Student: The target is a DUF3253 domain-containing protein from Pyrenophora: MFLSNYFALPRRLGALASGDWLYAMALDDAQREVILRHADRLLSTRAWPKTICPSEIARALSRQELETLDASEWRDTMDAIRELVWEKRAAGEVEVMQKGQLVEAESLEHVRGPIRVRNIKK

The starting antibody Fv, numbered sequentially along each chain, is: VH: EVQLEQSGAELMKPGASVKISCKATGYIFKNLFIEWIKQRPGHSLEWIGEIYPIRRIAYYNEKVKGKVTFTADASSNTAYMQLSSLTSEDSAVYYCARYGDKGSYWGQGTTLTVSS VL: DIELTQSPATLSVTPGDSVSLSCRASQSVNSNLHWYQQKSHESPRLLIKYATQSISGIPSRFSGSGSGTDFTLSINSVETEDFGVYFCQQTRDYPFTFGGGTKLDIK

This is the structural model for those sequences.
């Protein structure tokens, strides 16, 4: 299986076709911390059952944080943010929704279109 | 709904250390960013930093590097701020606060007086 | 650090007057600007969040406007209970910073 983007080692074609990868999408600990800090703040302050858009996380990034993420502007961070949101879903921390319904897909690569996110009900 | 109750006033000598507590009631403590704010007499408010207990991580104003340490005890719903090597510049009222969808909640303040 | 400059430092008014308090940021804070009131010997109280958003329990005579670098807190028909110090705070970037405050005094 290819393209489970961050724990089922994604496939990209090349010399490592077995393990695959495009490690340009891999975040180090400092980069993850930047995204998680903003995600945690937005989610913890958004009253259930309201949701956030992943772009709210991206737009909260400062210029210094964008540099840490190797991004020229906030839109460049959207793929990484969607991956971390999906990771939080897999950990049972958040719900991912589309058009008011929970997303049932097993992997992010099968999710099309905008998503909404909220903390699991307290 | 949420209340933040801080420990009482402290009178300390220069060079000592002090630990101020902030106990949260009425909400799940570990899902809160707890803010710490300093206010010296006649001065504005100064953000010291914040702690997010669920990930056990703290963020500090660089101006307090080496002076302040945040900790939290999720079992008692209490956040702590320790100030070390106290000087007269540390004399102030210290607030803990949290920010939420419905507004902000502030502790009552803890007055610290550092004098010889 | 993002500096917030509040003006005027002191504003003396008669109850019933309408006033505007200014907060100017040294760089854009988008709408991540909040207004607080602090009365003598009390903790600050949030009046307006995210530049313009009202807070439940805060009188409607308080309103906020602005975005980016220039922000205004307006108080329509000041009441005696409104006297105190008003602070702006930005939460766009670390360290979160406060303005120096505007003291609202009775004339």
């Amino acid at each position: 299986m290819f393209l489970s983007n961050y724990f089922a080692l994604p496939r990209r074609l090349g010399a490592l076709a077995s393990g695959d990868w495009l490690y340009a999408m891999a975040l180090d600990d400092a980069q993850r911390e930047v995204i998680l800090r903003h995600a945690d703040r937005l989610l913890s302050t958004r009253a259930w059952p309201k949701t956030i858009c992943p772009s709210e996380i991206a737009r909260a990034l400062s210029r210094q944080e964008l540099e840490t993420l190797d991004a020229s502007e906030w839109r460049d961070t959207m793929d990484a943010i969607r991956e971390l949101v999906w990771e939080k879903r897999a950990a049972g921390e958040v719900e991912v929704m589309q058009k008011g319904q929970l997303v049932e897909a097993e992997s992010l690569e099968h999710v099309r279109g905008p998503i909404r996110v909220r903390n699991i009900k307290k | 709904e949420v209340q933040l109750e801080q420990s009482g006033a402290e009178l300390m000598k220069p060079g000592a250390s002090v630990k101020i507590s902030c106990k949260a009631t009425g909400y799940i403590f570990k899902n809160l960013f707890i803010e710490w704010i300093k206010q010296r007499p006649g001065h504005s408010l100064e953000w010291i930093g914040e702690i997010y207990p669920i990930r056990r991580i703290a963020y500090y104003n660089e101006k307090v590097k080496g002076k302040v340490t945040f900790t939290a005890d999720a079992s008692s719903n209490t956040a702590y701020m320790q100030l070390s090597s106290l000087t007269s510049e540390d004399s102030a009222v210290y607030y803990c606060a949290r920010y939420g969808d419905k507004g902000s909640y502030w502790g009552q303040g803890t007055t610290l007086t550092v004098s010889s | 650090d993002i500096e917030l400059t509040q003006s005027p430092a002191t504003l003396s008014v008669t109850p019933g007057d309408s006033v505007s308090l200014s907060c100017r940021a040294s760089q854009s804070v988008n709408s991540n600007l909040h207004w607080y009131q602090q009365k003598s010997h009390e903790s600050p109280r949030l009046l307006i969040k995210y530049a313009t958003q009202s807070i439940s329990g805060i009188p409607s005579r308080f309103s906020g406007s602005g975005s980016g670098t220039d922000f205004t807190l307006s108080i329509n028909s000041v009441e005696t209970e409104d006297f105190g110090v008003y602070f702006c705070q930005q939460t766009r970037d670390y360290p979160f910073t406060f303005g120096g405050g505007t003291k609202l005094d009775i004339k």

Where do they meet?

Tutor: Mainly along a charged target helix and the following loop. Target Arg41 forms salt bridges with VH Glu35 and Glu50 and also meets VH Phe33, VL Tyr94 and VL Phe96. VH Arg55 pairs with target Glu33 and Asp40, while VH Asp101 reaches the loop. All structures and outcomes here are computed, not measured.

Student: Which way does affinity move with VH Phe33→Tyr?

Tutor: Sharply downward, in the prediction. VH Phe33 rests against target Asp40 and Arg41, whereas the variant cannot be placed reliably. There may be no room for the added hydroxyl.

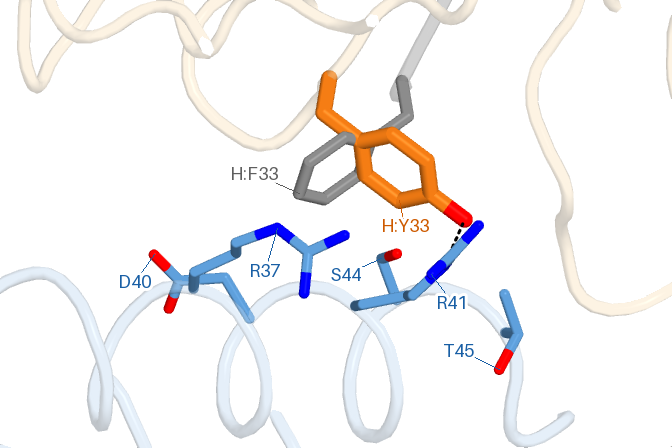
VH Phe33→Tyr near target Asp40 and Arg41, with the old side chain gray, the new one orange and target residues blue. The close-ups each come from a single predicted structure, whose polar contacts are dashed; a bond that most other predictions lack is treated as absent in the text.

Student: Characterise the effect of VH Tyr99→Lys and Gly100→Lys with VL Arg92→Glu.

Tutor: Very unfavourable: predicted binding suffers. Both VH residues originally graze target Thr45, and VL Arg92 hydrogen-bonds to the backbone of target Ala60 and Leu61. No convincing complex forms afterwards. Lysines may suit this basic region poorly, but no single mutation can be blamed.

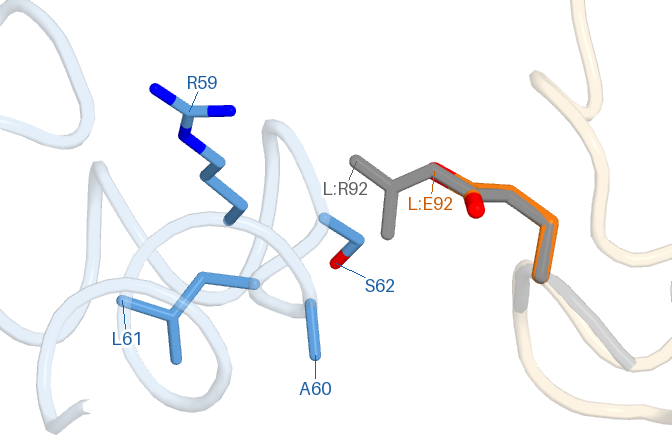
VL Arg92→Glu, overlaid on the earlier pose beside target Ala60 and Leu61.

Student: Would VH Ile54→Gln make binding worse or better?

Tutor: Better, as modelled, and this becomes the running best. Isoleucine makes no lasting contact, while glutamine just brushes target Glu93. A polar side chain plausibly suits this edge, though so light a touch explains little.

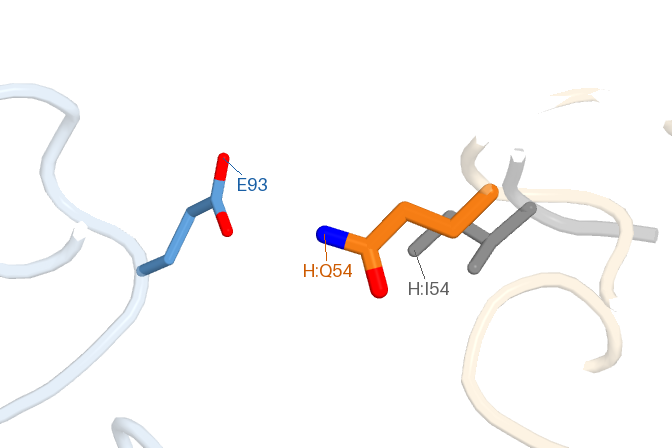
VH Ile54→Gln beside target Glu93.

Student: Where does affinity go with VH Arg55→Lys?

Tutor: Predicted affinity falls. Arginine bridges target Glu33 and Asp40 and lies against target Leu36. With lysine the antibody sits differently, and the new residue meets target Glu67 and pairs with target Asp70. Charge alone seems insufficient; arginine's broad guanidinium group may be needed to span the original acids.

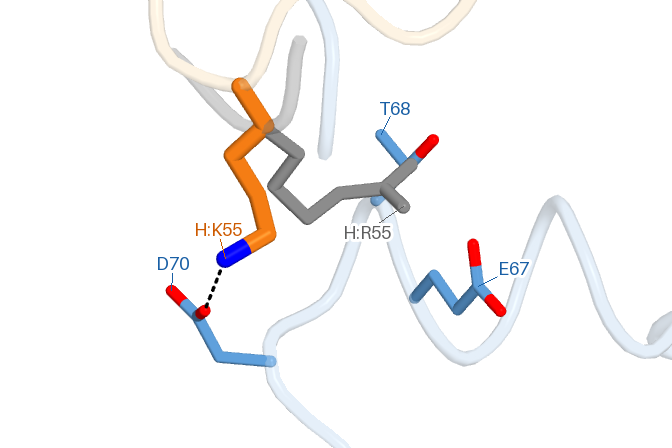
VH Arg55→Lys near target Glu67 and Asp70, with the old binder overlaid on the new pose.

Student: How would you characterise VH Leu32→Asn, Tyr52→Asp and Gln54→Lys together?

Tutor: Strongly unfavourable for computed binding, with no dependable placement. Beforehand, VH Leu32 has no stable partner, VH Tyr52 leans on target Asp40, and VH Gln54 skims target Glu93. An aspartate facing target Asp40 could be repelled, but that mutation is not tested alone.

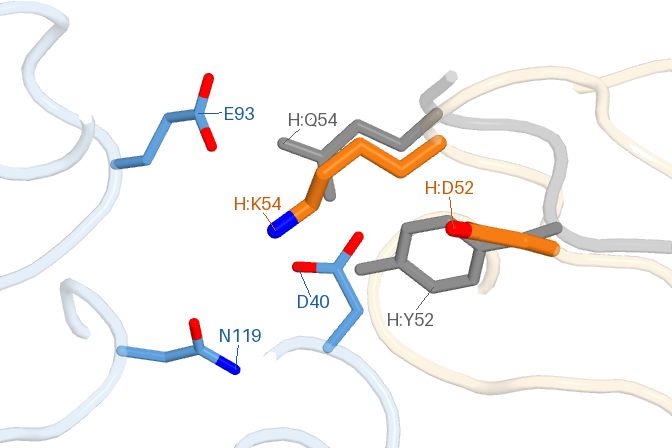
VH Tyr52→Asp and Gln54→Lys with target Asp40, Glu93 and Asn119.

Student: Hypothetically, is binding worse or better with VH Asp101→Asn?

Tutor: Far worse, by prediction. The aspartate makes a backbone hydrogen bond with target Thr45, touches target Ala47 and forms a salt bridge with target Lys50. Asparagine is similarly shaped yet leaves the docking uncertain, suggesting that the negative charge matters.

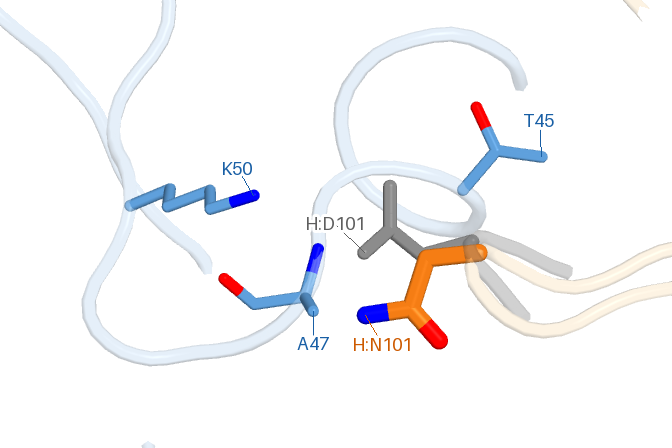
VH Asp101→Asn, overlaid on the earlier pose near target Thr45, Ala47 and Lys50.

Student: Which direction does affinity take with VH Ile28→Glu, Tyr52→His and Asp101→Trp?

Tutor: Steeply downward, as computed. The original residues contact target Lys122, Asp40 and the Thr45 loop respectively; the variant finds no trustworthy arrangement. Losing the aspartate could suffice, although the mutations' effects cannot be separated.

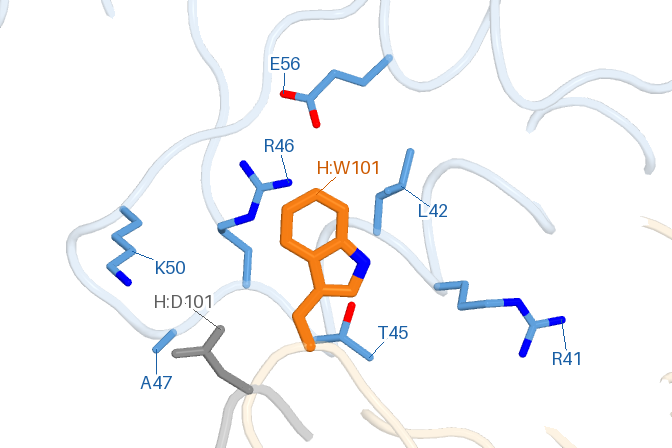
VH Asp101→Trp, overlaid on the earlier pose near target Thr45, Arg46 and Lys50.

Student: Characterise the effect of VH Lys102→Glu.

Tutor: Favourable: predicted binding improves, and it joins VH Gln54 in the running best. Neither side chain contacts the target consistently. However, neighbouring VH Asp101 gains a salt bridge with target Arg46 and a hydrogen bond to the backbone of target Ala47, while VH Tyr59 loses its packing against target Glu33. The benefit may be indirect, through how the antibody loop settles.

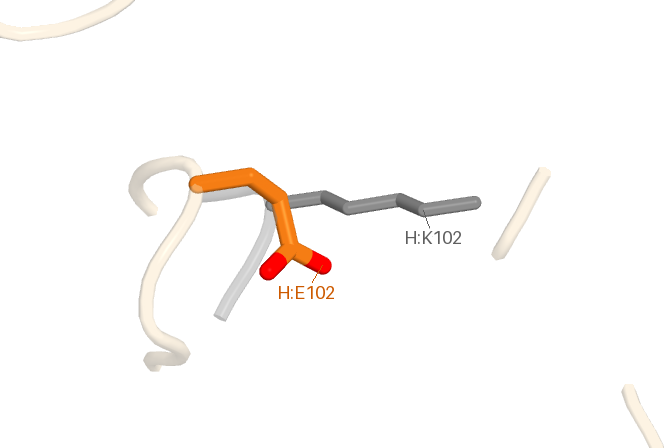
VH Lys102→Glu, with no target residue close enough to draw.

Student: Would VH Lys30→Ile, Leu32→Asn and Gly100→Asn make it a worse binder or a better one?

Tutor: A better one, the prediction says, and all three carry forward. Replacing VH Lys30 removes a contact with target Lys122, but also a likely repulsion. VH Asn32 now grazes target Ser44, and VH Asn100 sits against target Thr45, which glycine hardly reaches. Nearby, VH Asn31 gains contact with target Asn119 and a hydrogen bond to the backbone of target Ile120, while VL Arg92 loses its bond to target Ala60. This variant alone cannot apportion credit.

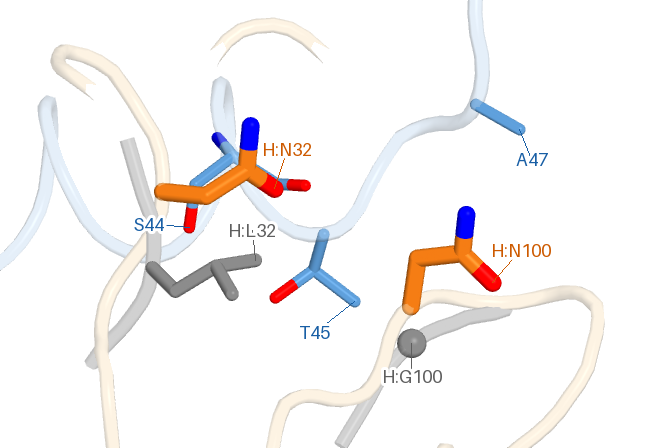
VH Gly100→Asn and Leu32→Asn with target Ser44, Thr45 and Ala47.

Student: Which way does affinity move with the reversal VH Asn100→Gly?

Tutor: Downward, in the model. Contact with target Thr45 fades and VH Asp101 loses its salt bridge with target Lys50, although VL Arg92 regains its bond to target Ala60. So the asparagine itself contributes, perhaps by steadying its neighbour, and it stays.

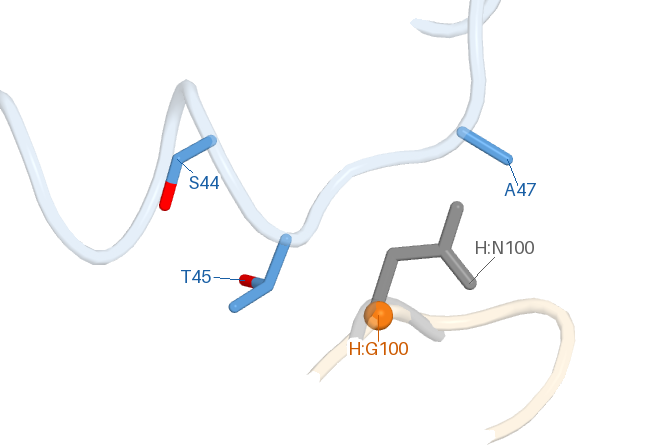
VH Asn100→Gly near target Ser44, Thr45 and Ala47.

Student: What is the effect of VH Arg55→Asp?

Tutor: Highly unfavourable: expected binding suffers. Salt bridges with target Glu33 and Asp40 give way to a complex with no clear orientation. An acid facing those acids is probably repelled.

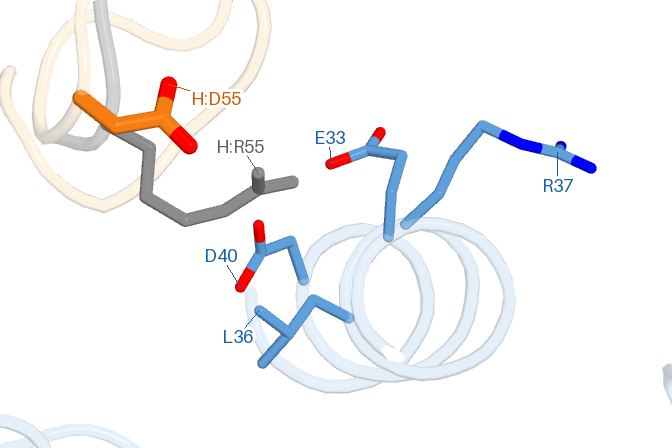
VH Arg55→Asp, overlaid on the earlier pose near target Glu33 and Asp40.

Student: Would binding be worse or better with VH Asp101→Val?

Tutor: Much worse, as predicted. In the running best, this aspartate pairs with target Arg46 and Lys50 and bonds to that loop's backbone. Valine holds no persistent contact, and the antibody shifts position, consistent with a need for the carboxylate.

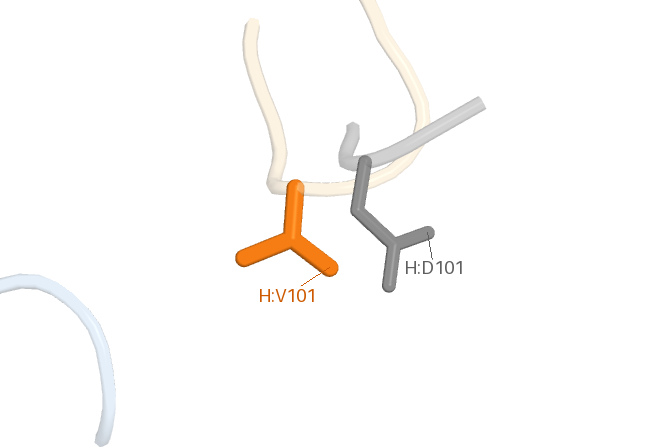
VH Asp101→Val, with the old binder overlaid on the new pose and no target residue near enough to draw.

Student: Where does VH Asn100→Tyr take affinity?

Tutor: Modelled affinity drops. Tyrosine keeps contact with target Thr45 and adds target Ala47, with some gains elsewhere. But VH Asp101 loses its bonds to target Ala47 and Lys50, and VH Asn31 its bond to target Ile120. The bulky ring seems to add packing at the expense of polar interactions.

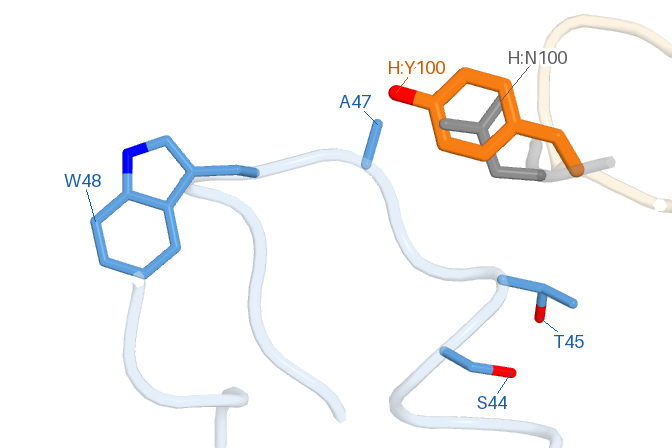
VH Asn100→Tyr near target Thr45, Ala47 and Trp48.

Student: Characterise the effect of VH Glu102→Arg.

Tutor: Neutral: predicted binding is about the same, so the running best stands. The glutamate by now touches target Ala47. Arginine does too, and hydrogen-bonds to the backbone of target Trp48, but brings positive charge near target Lys50. These effects may cancel; a negative charge here is apparently not essential.

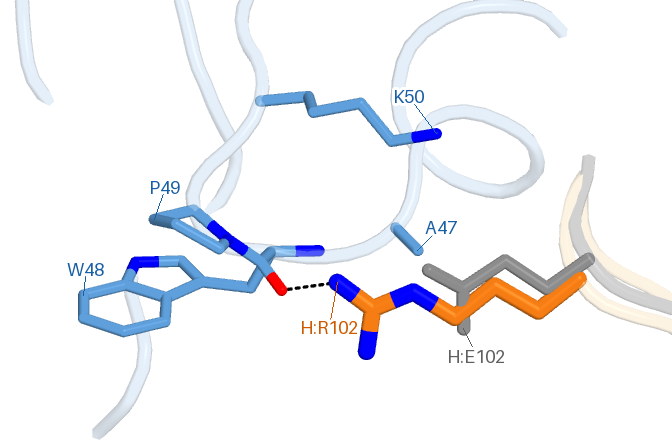
VH Glu102→Arg with target Ala47, Trp48 and Lys50.

Student: Which design is best overall?

Tutor: The one carrying VH Lys30→Ile, Leu32→Asn, Ile54→Gln, Gly100→Asn and Lys102→Glu. It is predicted to bind far better than the start, with a confidently modelled interface: VH: EVQLEQSGAELMKPGASVKISCKATGYIFINNFIEWIKQRPGHSLEWIGEIYPQRRIAYYNEKVKGKVTFTADASSNTAYMQLSSLTSEDSAVYYCARYNDEGSYWGQGTTLTVSS VL: DIELTQSPATLSVTPGDSVSLSCRASQSVNSNLHWYQQKSHESPRLLIKYATQSISGIPSRFSGSGSGTDFTLSINSVETEDFGVYFCQQTRDYPFTFGGGTKLDIK

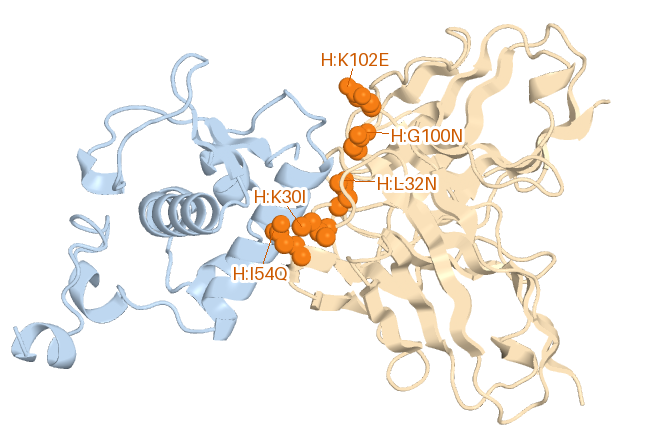
The final complex, with the target pale blue, the binder pale orange and side chains that differ from the start as orange spheres.

Student: What does this target want from a binder?

Tutor: The predictions favour arginine at VH 55 for target Glu33 and Asp40, aspartate at VH 101 for target Arg46 and Lys50, and phenylalanine at VH 33 against the helix. The acidic VH Glu35 and Glu50 and aromatic VL Tyr94 and Phe96 surround target Arg41, though no variant tests them.

Around that core, they favour asparagine at VH 100 over glycine or tyrosine, polar glutamine at VH 54, and either glutamate or arginine at VH 102. They disfavour removing or reversing the core charges, and even conservative swaps there: tyrosine at VH 33, lysine at VH 55 or asparagine at VH 101.